User: What surface does this nanobody cover on its target, an RNase H family protein from Solanum?

Target, possibly a single domain: MEVMKNFTESQDKRIGSSIEKMGDRDRSDVRGQVYSILESPVFELYTTEQRIKAAMILCKDDKKMELFLRMGEHDRQTMMWMAVHDKL

Starting nanobody: QVQLQESGGGLVQAGGSLRLSCAASGITLSGNLLAWYRQTPGKQRERIAIIITEDMTLYVDSVKGRFTISRDDAKNTMYLQMNSLIPEDTAVYYCNLLSNRDGEDEDFWGRGTQVTVSS

Co-folded model of the target and the binder:
Amino acid sequence: MEVMKNFTESQDKRIGSSIEKMGDRDRSDVRGQVYSILESPVFELYTTEQRIKAAMILCKDDKKMELFLRMGEHDRQTMMWMAVHDKL
Amino acid sequence: QVQLQESGGGLVQAGGSLRLSCAASGITLSGNLLAWYRQTPGKQRERIAIIITEDMTLYVDSVKGRFTISRDDAKNTMYLQMNSLIPEDTAVYYCNLLSNRDGEDEDFWGRGTQVTVSS
């Protein structure tokens, strides 16, 4: 009885620690993907300063980053335009 | 069968104006990304203007302030008003519609219209 309880508590802490580490690494990977899209020809009409501004705005919010990565070009153009013009 | 047809090109003197039209059939403009491109011989086709909504437009620096992209969804037609034309604007101009359906982007292109600006 006591041995099984301690074993279960040990596994719970290990799982929690793994989730925290994966979260930080996953966020860094997502940020990299957002940067890659912003540097692509899709956004060639924007200046470097505008791309950086949009990256900073998008990368502050994990949900915005995830949505941006799943969007098609029409929605990405909309979100980029709104970010650059302080409407997001 | 989607068709885009440009019109309004031609020969104009430097400083002059032209209005290009792009009429669509087989697809509606509403809800789709629209753009104008231009191409000179030996160069890659250049995207010069994008319109997302009537109020959300973008231009390449070389045409900003001189060209205006617009759309009339009721007429299913996109426009490019070209003012203060210079010889460097000489090119074939293409309209482009990007359809974003079912997770796949699909480009549709017009045949192009020649614009020639003489000095």
């Amino acid at each position: 009885m006591e041995v099984m309880k301690n074993f279960t508590e040990s596994q719970d802490k290990r799982i929690g620690s793994s989730i925290e580490k994966m979260g930080d690494r996953d966020r860094s990977d997502v940020r990299g993907q957002v940067y890659s899209i912003l540097e692509s020809p899709v956004f060639e009409l924007y200046t470097t300063e505008q791309r950086i501004k949009a990256a900073m705005i998008l990368c502050k919010d994990d949900k915005k980053m995830e949505l941006f990565l799943r969007m098609g070009e029409h929605d990405r153009q909309t979100m980029m335009w709104m970010a650059v013009h302080d409407k997001l | 069968q989607v068709q885009l047809q440009e019109s309004g090109g031609g020969l104009v003197q430097a400083g002059g104006s032209l209005r290009l039209s792009c009429a669509a059939s087989g697809i509606t403009l509403s809800g789709n990304l629209l753009a104008w491109y231009r191409q000179t011989p030996g160069k890659q086709r250049e995207r010069i203007a994008i319109i997302i909504t009537e109020d959300m437009t973008l231009y390449v620096d070389s045409v900003k302030g001189r060209f205006t992209i617009s759309r009339d969804d009721a007429k299913n037609t996109m426009y490019l008003q070209m003012n203060s034309l210079i010889p460097e604007d000489t090119a074939v101009y293409y309209c482009n519609l990007l359809s974003n359906r079912d997770g796949e982007d699909e480009d549709f292109w017009g045949r192009g219209t020649q614009v020639t600006v003489s000095s």

Expert: It covers a helical stretch carrying target Glu73, His74, Gln77, Thr78 and Trp81, plus a loop carrying Leu45 and Tyr46. Every structure and binding effect here comes from computation, not experiment. Numbering is sequential along each chain, with no antibody scheme.

User: Is the nanobody variant with p.Ile50Leu and p.Asp105Asn a gain or a loss for binding?

Expert: A predicted loss, so the start remains the working design. There, Ile50 in CDR2 rests on target Leu45, and Asp105 in CDR3 lies near the like-charged target Glu73. The variant cannot be placed reliably, and neither mutation can be blamed alone.

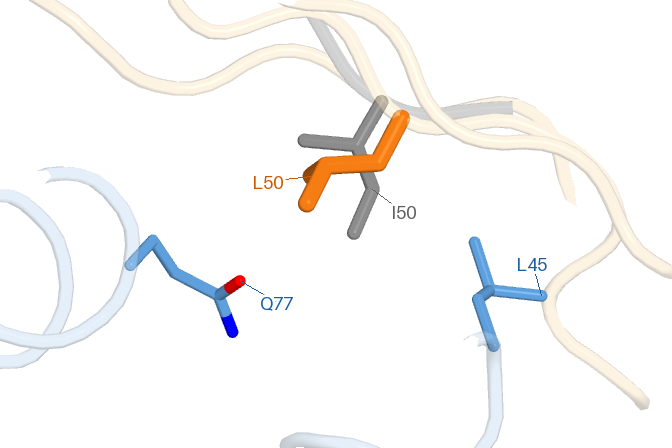
Close-up of p.Ile50Leu, old side chain gray and new orange, with target Leu45 and Gln77 in blue. In every panel, a dashed line is a polar contact in that particular model; some don't hold up in repeat predictions, and the text doesn't count them.

User: Consider p.Asp105Tyr. Does it raise, lower or preserve binding?

Expert: It lowers predicted binding sharply. Tyrosine removes the negative charge beside target Glu73, yet no dependable pose emerges. Relieving that repulsion is apparently not enough.

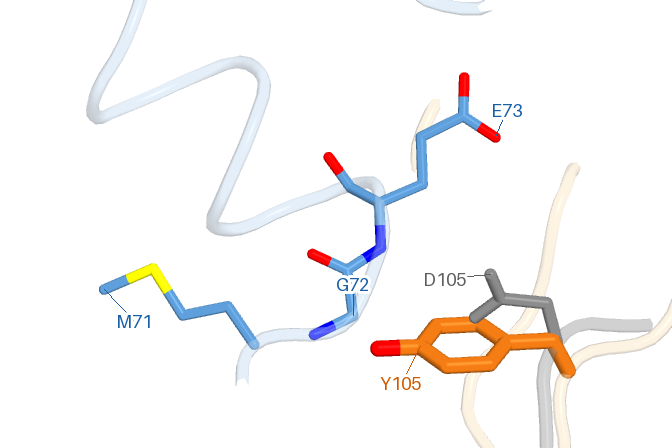
p.Asp105Tyr laid onto the earlier pose, with target Met71, Gly72 and Glu73.

User: Relative to the working design, is p.Leu33Asn tighter or looser?

Expert: Looser, as modelled. Leu33 in CDR1 lies against target Glu73, His74 and Gln77. Asparagine may fit that patch poorly, though its placement is uncertain.

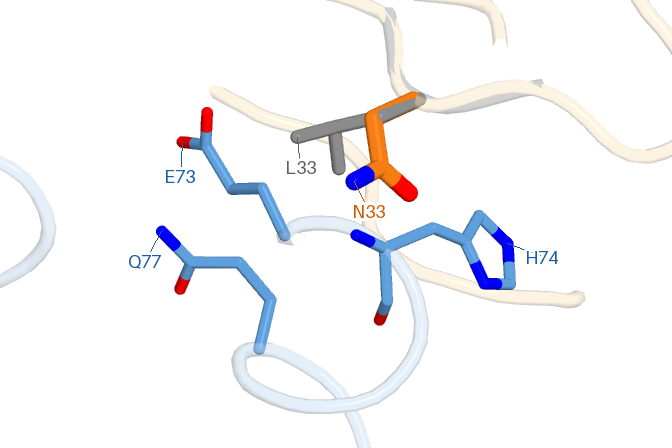
p.Leu33Asn laid onto the earlier pose, with target Glu73, His74 and Gln77.

User: Would one anticipate weaker binding from p.Ile50Leu with p.Leu58Asn?

Expert: Yes, much weaker binding is expected. Both original CDR2 residues touch target Leu45, and Leu58 also meets target Tyr46 and Trp81. An amide plausibly suits this hydrophobic patch badly, but the mutations come together and the pose is unresolved.

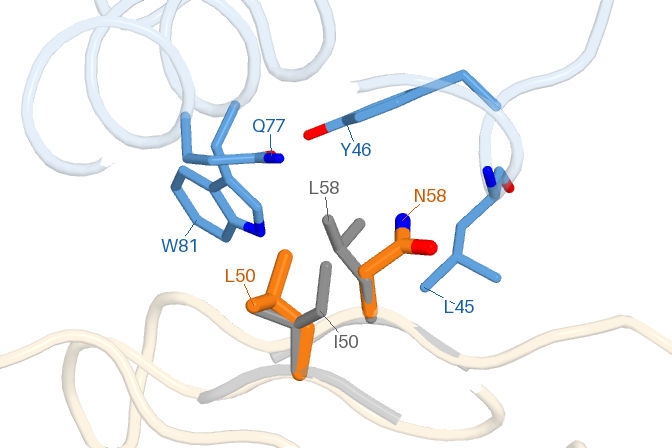
p.Leu58Asn and p.Ile50Leu laid onto the earlier pose, with target Leu45, Tyr46, Gln77 and Trp81.

User: Is p.Tyr59His a gain or a loss?

Expert: A predicted wash, so it is not kept. Tyr59 in CDR2 grazes target Leu45, while histidine makes no lasting contact. Elsewhere, binder Arg47 gains contacts with target Val42 and Leu45, and binder Ile52 replaces Leu58 against target Trp81.

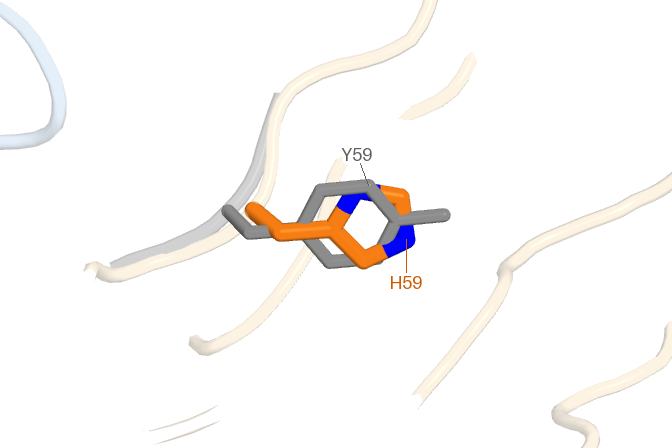
p.Tyr59His, with no target residue near enough to draw.

User: Consider p.Leu58Ile with p.Leu98Ile. What happens to binding?

Expert: Predicted binding falls steeply. Leu58 sits on the target's hydrophobic patch, and Leu98 in CDR3 against target Glu73. Both mutations move branching nearer the backbone, suggesting a shape problem, but no trustworthy pose shows where.

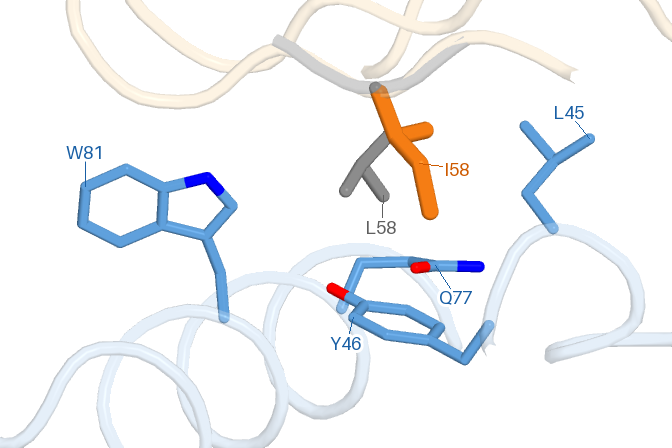
p.Leu58Ile laid onto the earlier pose, with target Leu45, Tyr46, Gln77 and Trp81.

User: Is the variant with p.Ile52Tyr, p.Met56Thr and p.Leu98His tighter or looser?

Expert: Far looser, by prediction. In CDR2, Ile52 covers target Gln77 and Thr78, and Met56 covers target Trp81, while Leu98 meets target Glu73. Three nonpolar side chains change shape and polarity at once, and their new contacts are unknown.

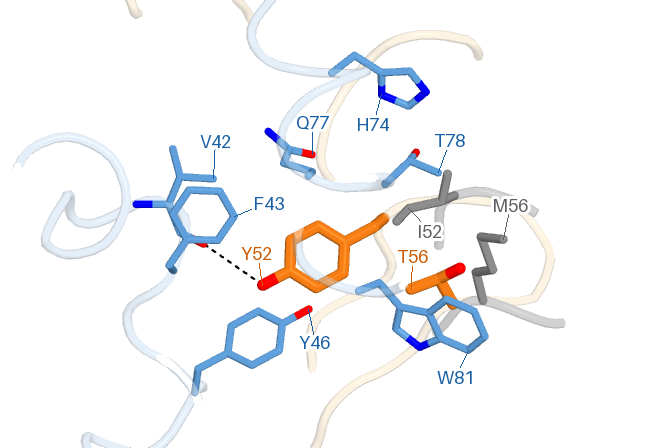
p.Ile52Tyr and p.Met56Thr with target Val42, Phe43, Tyr46, His74, Gln77, Thr78 and Trp81.

User: Would one expect p.Gly31Arg with p.Asp55Val to bind less well?

Expert: Yes, far weaker binding is expected, with no settled pose. Gly31 in CDR1 only brushes target His74, as Asp55 in CDR2 does target Trp81. Such light contacts do not explain the drop.

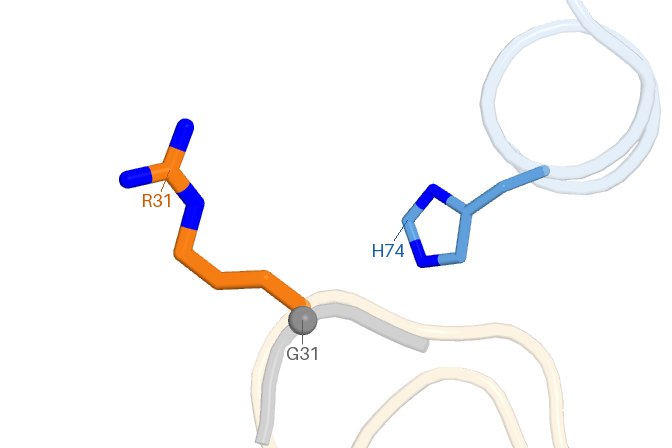
p.Gly31Arg with target His74.

User: Is p.Gly31Asp a gain or a loss?

Expert: A large predicted loss, leaving the docking uncertain. Since glycine hardly meets target His74, its value may lie in allowing a CDR1 backbone shape that other residues resist.

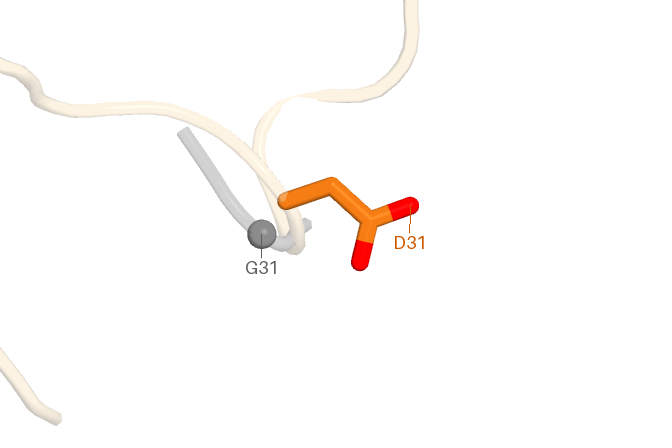
p.Gly31Asp laid onto the earlier pose, with no target residue near enough to draw.

User: Consider p.Leu58Val. Does it raise, lower or preserve binding?

Expert: It raises predicted binding and becomes the working design. Valine keeps target Leu45 and Tyr46 but gives up Trp81. Binder Arg47 now hydrogen-bonds to the backbone of target Val42 and touches Leu45, while binder Ile50 reaches target Gln77. The smaller hydrophobe may let its neighbours seat better.

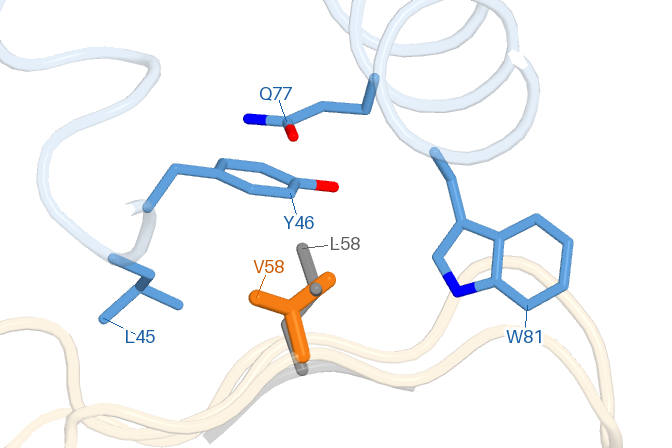
p.Leu58Val with target Leu45, Tyr46, Gln77 and Trp81.

User: Relative to that design, is p.Val58Asn tighter or looser?

Expert: Much looser, as computed, and without a reliable placement. Asparagine is close to valine in size, so the likely cost is polarity against target Leu45 and Tyr46.

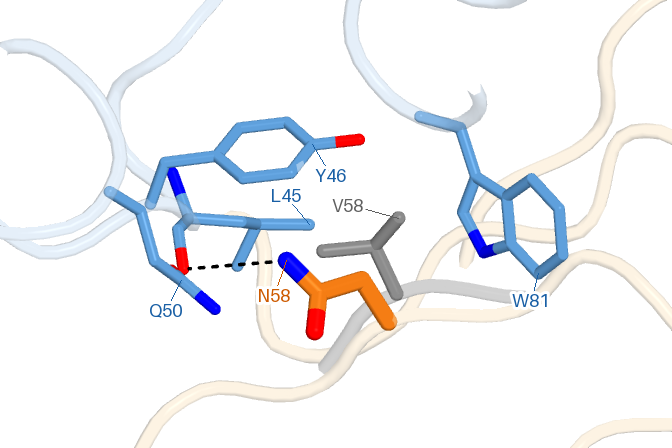
p.Val58Asn with target Leu45, Tyr46, Gln50 and Trp81.

User: Would one anticipate weaker binding from p.Leu33Phe, p.Ile52Tyr and p.Thr57Trp together?

Expert: Yes, far weaker binding is predicted. Leu33 and Ile52 lie against the target helix, and the backbone of Thr57 in CDR2 hydrogen-bonds to target Trp81. Three aromatic side chains may crowd this face, though no clear pose confirms it.

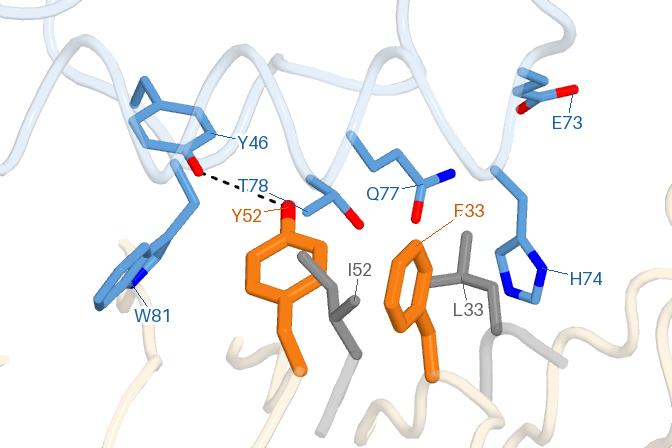
p.Ile52Tyr and p.Leu33Phe with target Tyr46, Glu73, His74, Gln77, Thr78 and Trp81.

User: Is p.Leu33Thr with p.Leu98Ile a gain or a loss?

Expert: A predicted gain, and both join the working design. Thr33 trades leucine's broader packing for a hydrogen bond to target His74, while Ile98 stays against target Glu73. That bond may help, but neither mutation is isolated. Ile98 is evidently acceptable here, despite the earlier loss alongside Ile58.

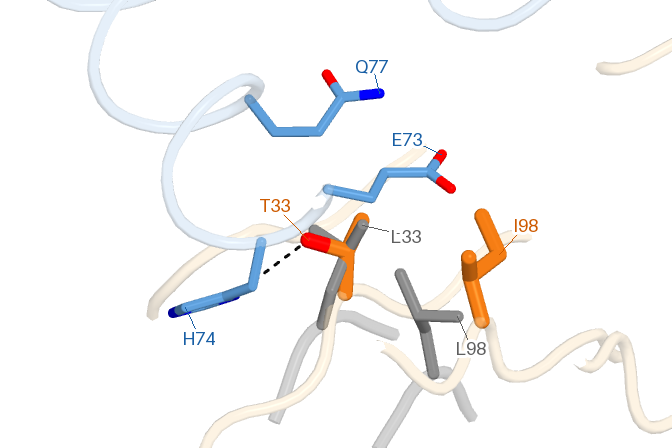
p.Leu33Thr and p.Leu98Ile with target Glu73, His74 and Gln77.

User: Consider p.Tyr59Phe, p.Asp105His and p.Asp107Glu. What happens to binding?

Expert: Modelled binding rises, and all three are carried forward. Phe59 still skims target Leu45. His105 removes the like charge near target Glu73 without forming a stable contact, and CDR3 position 107 has none before or after. Binder Arg47 adds packing against target Val42 and a backbone hydrogen bond to target Glu44. Charge relief may contribute, but cannot be the whole story, since the Asn105 and Tyr105 variants lose.

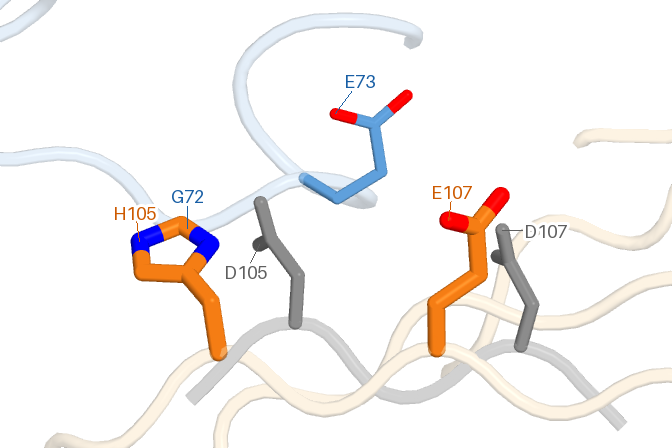
p.Asp105His and p.Asp107Glu with target Gly72 and Glu73.

User: Against this working design, is p.Gly31Phe tighter or looser?

Expert: Looser, by prediction. Phenylalanine, like glycine, only grazes target His74, so contacts offer no explanation. A backbone preference for glycine would again fit.

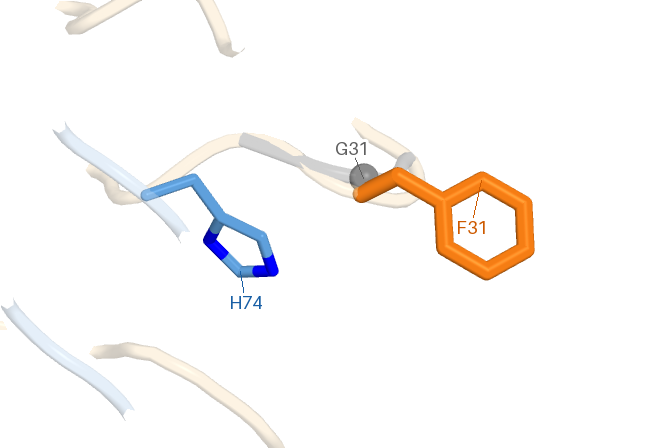
p.Gly31Phe with target His74.

User: Would one expect p.Ile52Leu with p.Asn100His to bind less well?

Expert: Yes, much weaker binding is expected. Leu52 keeps target Gln77 and Thr78 but exchanges Trp81 for His74. In CDR3, Asn100 rests on target Gly72, whereas histidine merely brushes target Glu73. The pose shifts: binder Thr33 loses its backbone hydrogen bond to target His74 and its packing against Gln77, and binder Arg47 stops packing against target Val42. Either mutation could be responsible.

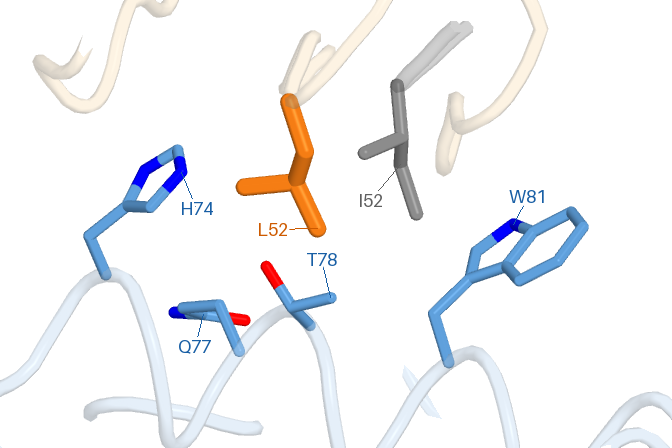
p.Ile52Leu with target His74, Gln77, Thr78 and Trp81.

User: Is p.Asn100Ser with p.Glu104Gly a gain or a loss?

Expert: Neither, as modelled, so the working design stands. Ser100 swaps packing against target Gly72 for hydrogen bonds to the backbone of target Glu73 and His74. CDR3 position 104, previously unengaged, bonds backbone to backbone with target Glu73. Binder His105 touches target Gly72 and hydrogen-bonds to target Glu73 and the Met71 backbone. These bonds may only repay the cost of displacing water and ordering the loop.

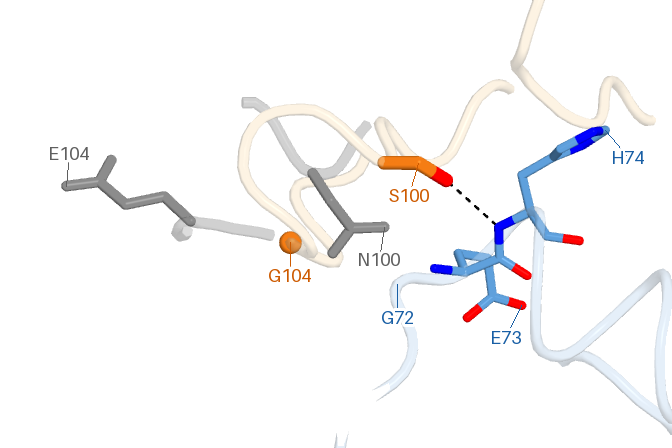
p.Asn100Ser and p.Glu104Gly with target Gly72, Glu73 and His74.

User: Which design comes out best overall?

Expert: The one carrying p.Leu33Thr, p.Leu58Val, p.Tyr59Phe, p.Leu98Ile, p.Asp105His and p.Asp107Glu. It is predicted to bind far better than the start, with a confidently modelled interface.

Final nanobody: QVQLQESGGGLVQAGGSLRLSCAASGITLSGNTLAWYRQTPGKQRERIAIIITEDMTVFVDSVKGRFTISRDDAKNTMYLQMNSLIPEDTAVYYCNLISNRDGEHEEFWGRGTQVTVSS

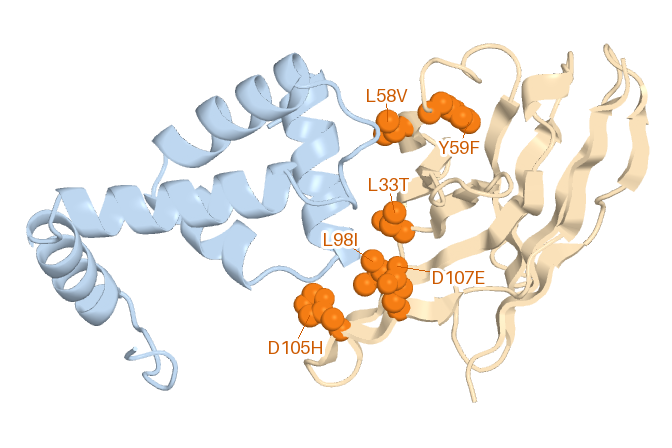
The whole final complex, target pale blue and binder pale orange, with side chains that differ from the start as orange spheres.

User: What does this target want from a binder?

Expert: The predictions favor hydrophobic cover for target Leu45, supplied by binder Ile50, Val58 and framework Val60, with framework Arg47 hydrogen-bonding along the same target loop. Position 58, which also meets target Tyr46, does best small and nonpolar: valine there is the only gain isolated to one mutation.

On the target helix, they favor binder Ile52 and Met56 against Thr78 and Trp81, and a compact hydrogen-bonding Thr33 beside target His74. Binder Ile98 and Asn100 cover target Glu73 and Gly72. Thr33, Ile98 and histidine in place of acidic Asp105 are supported only in combinations.

They argue against replacing binder Gly31, putting asparagine at 33 or 58, or putting tyrosine at 105. Every variant changing Ile50 or Ile52 also loses, though always alongside other mutations. Extra hydrogen bonds alone do not guarantee better predicted binding.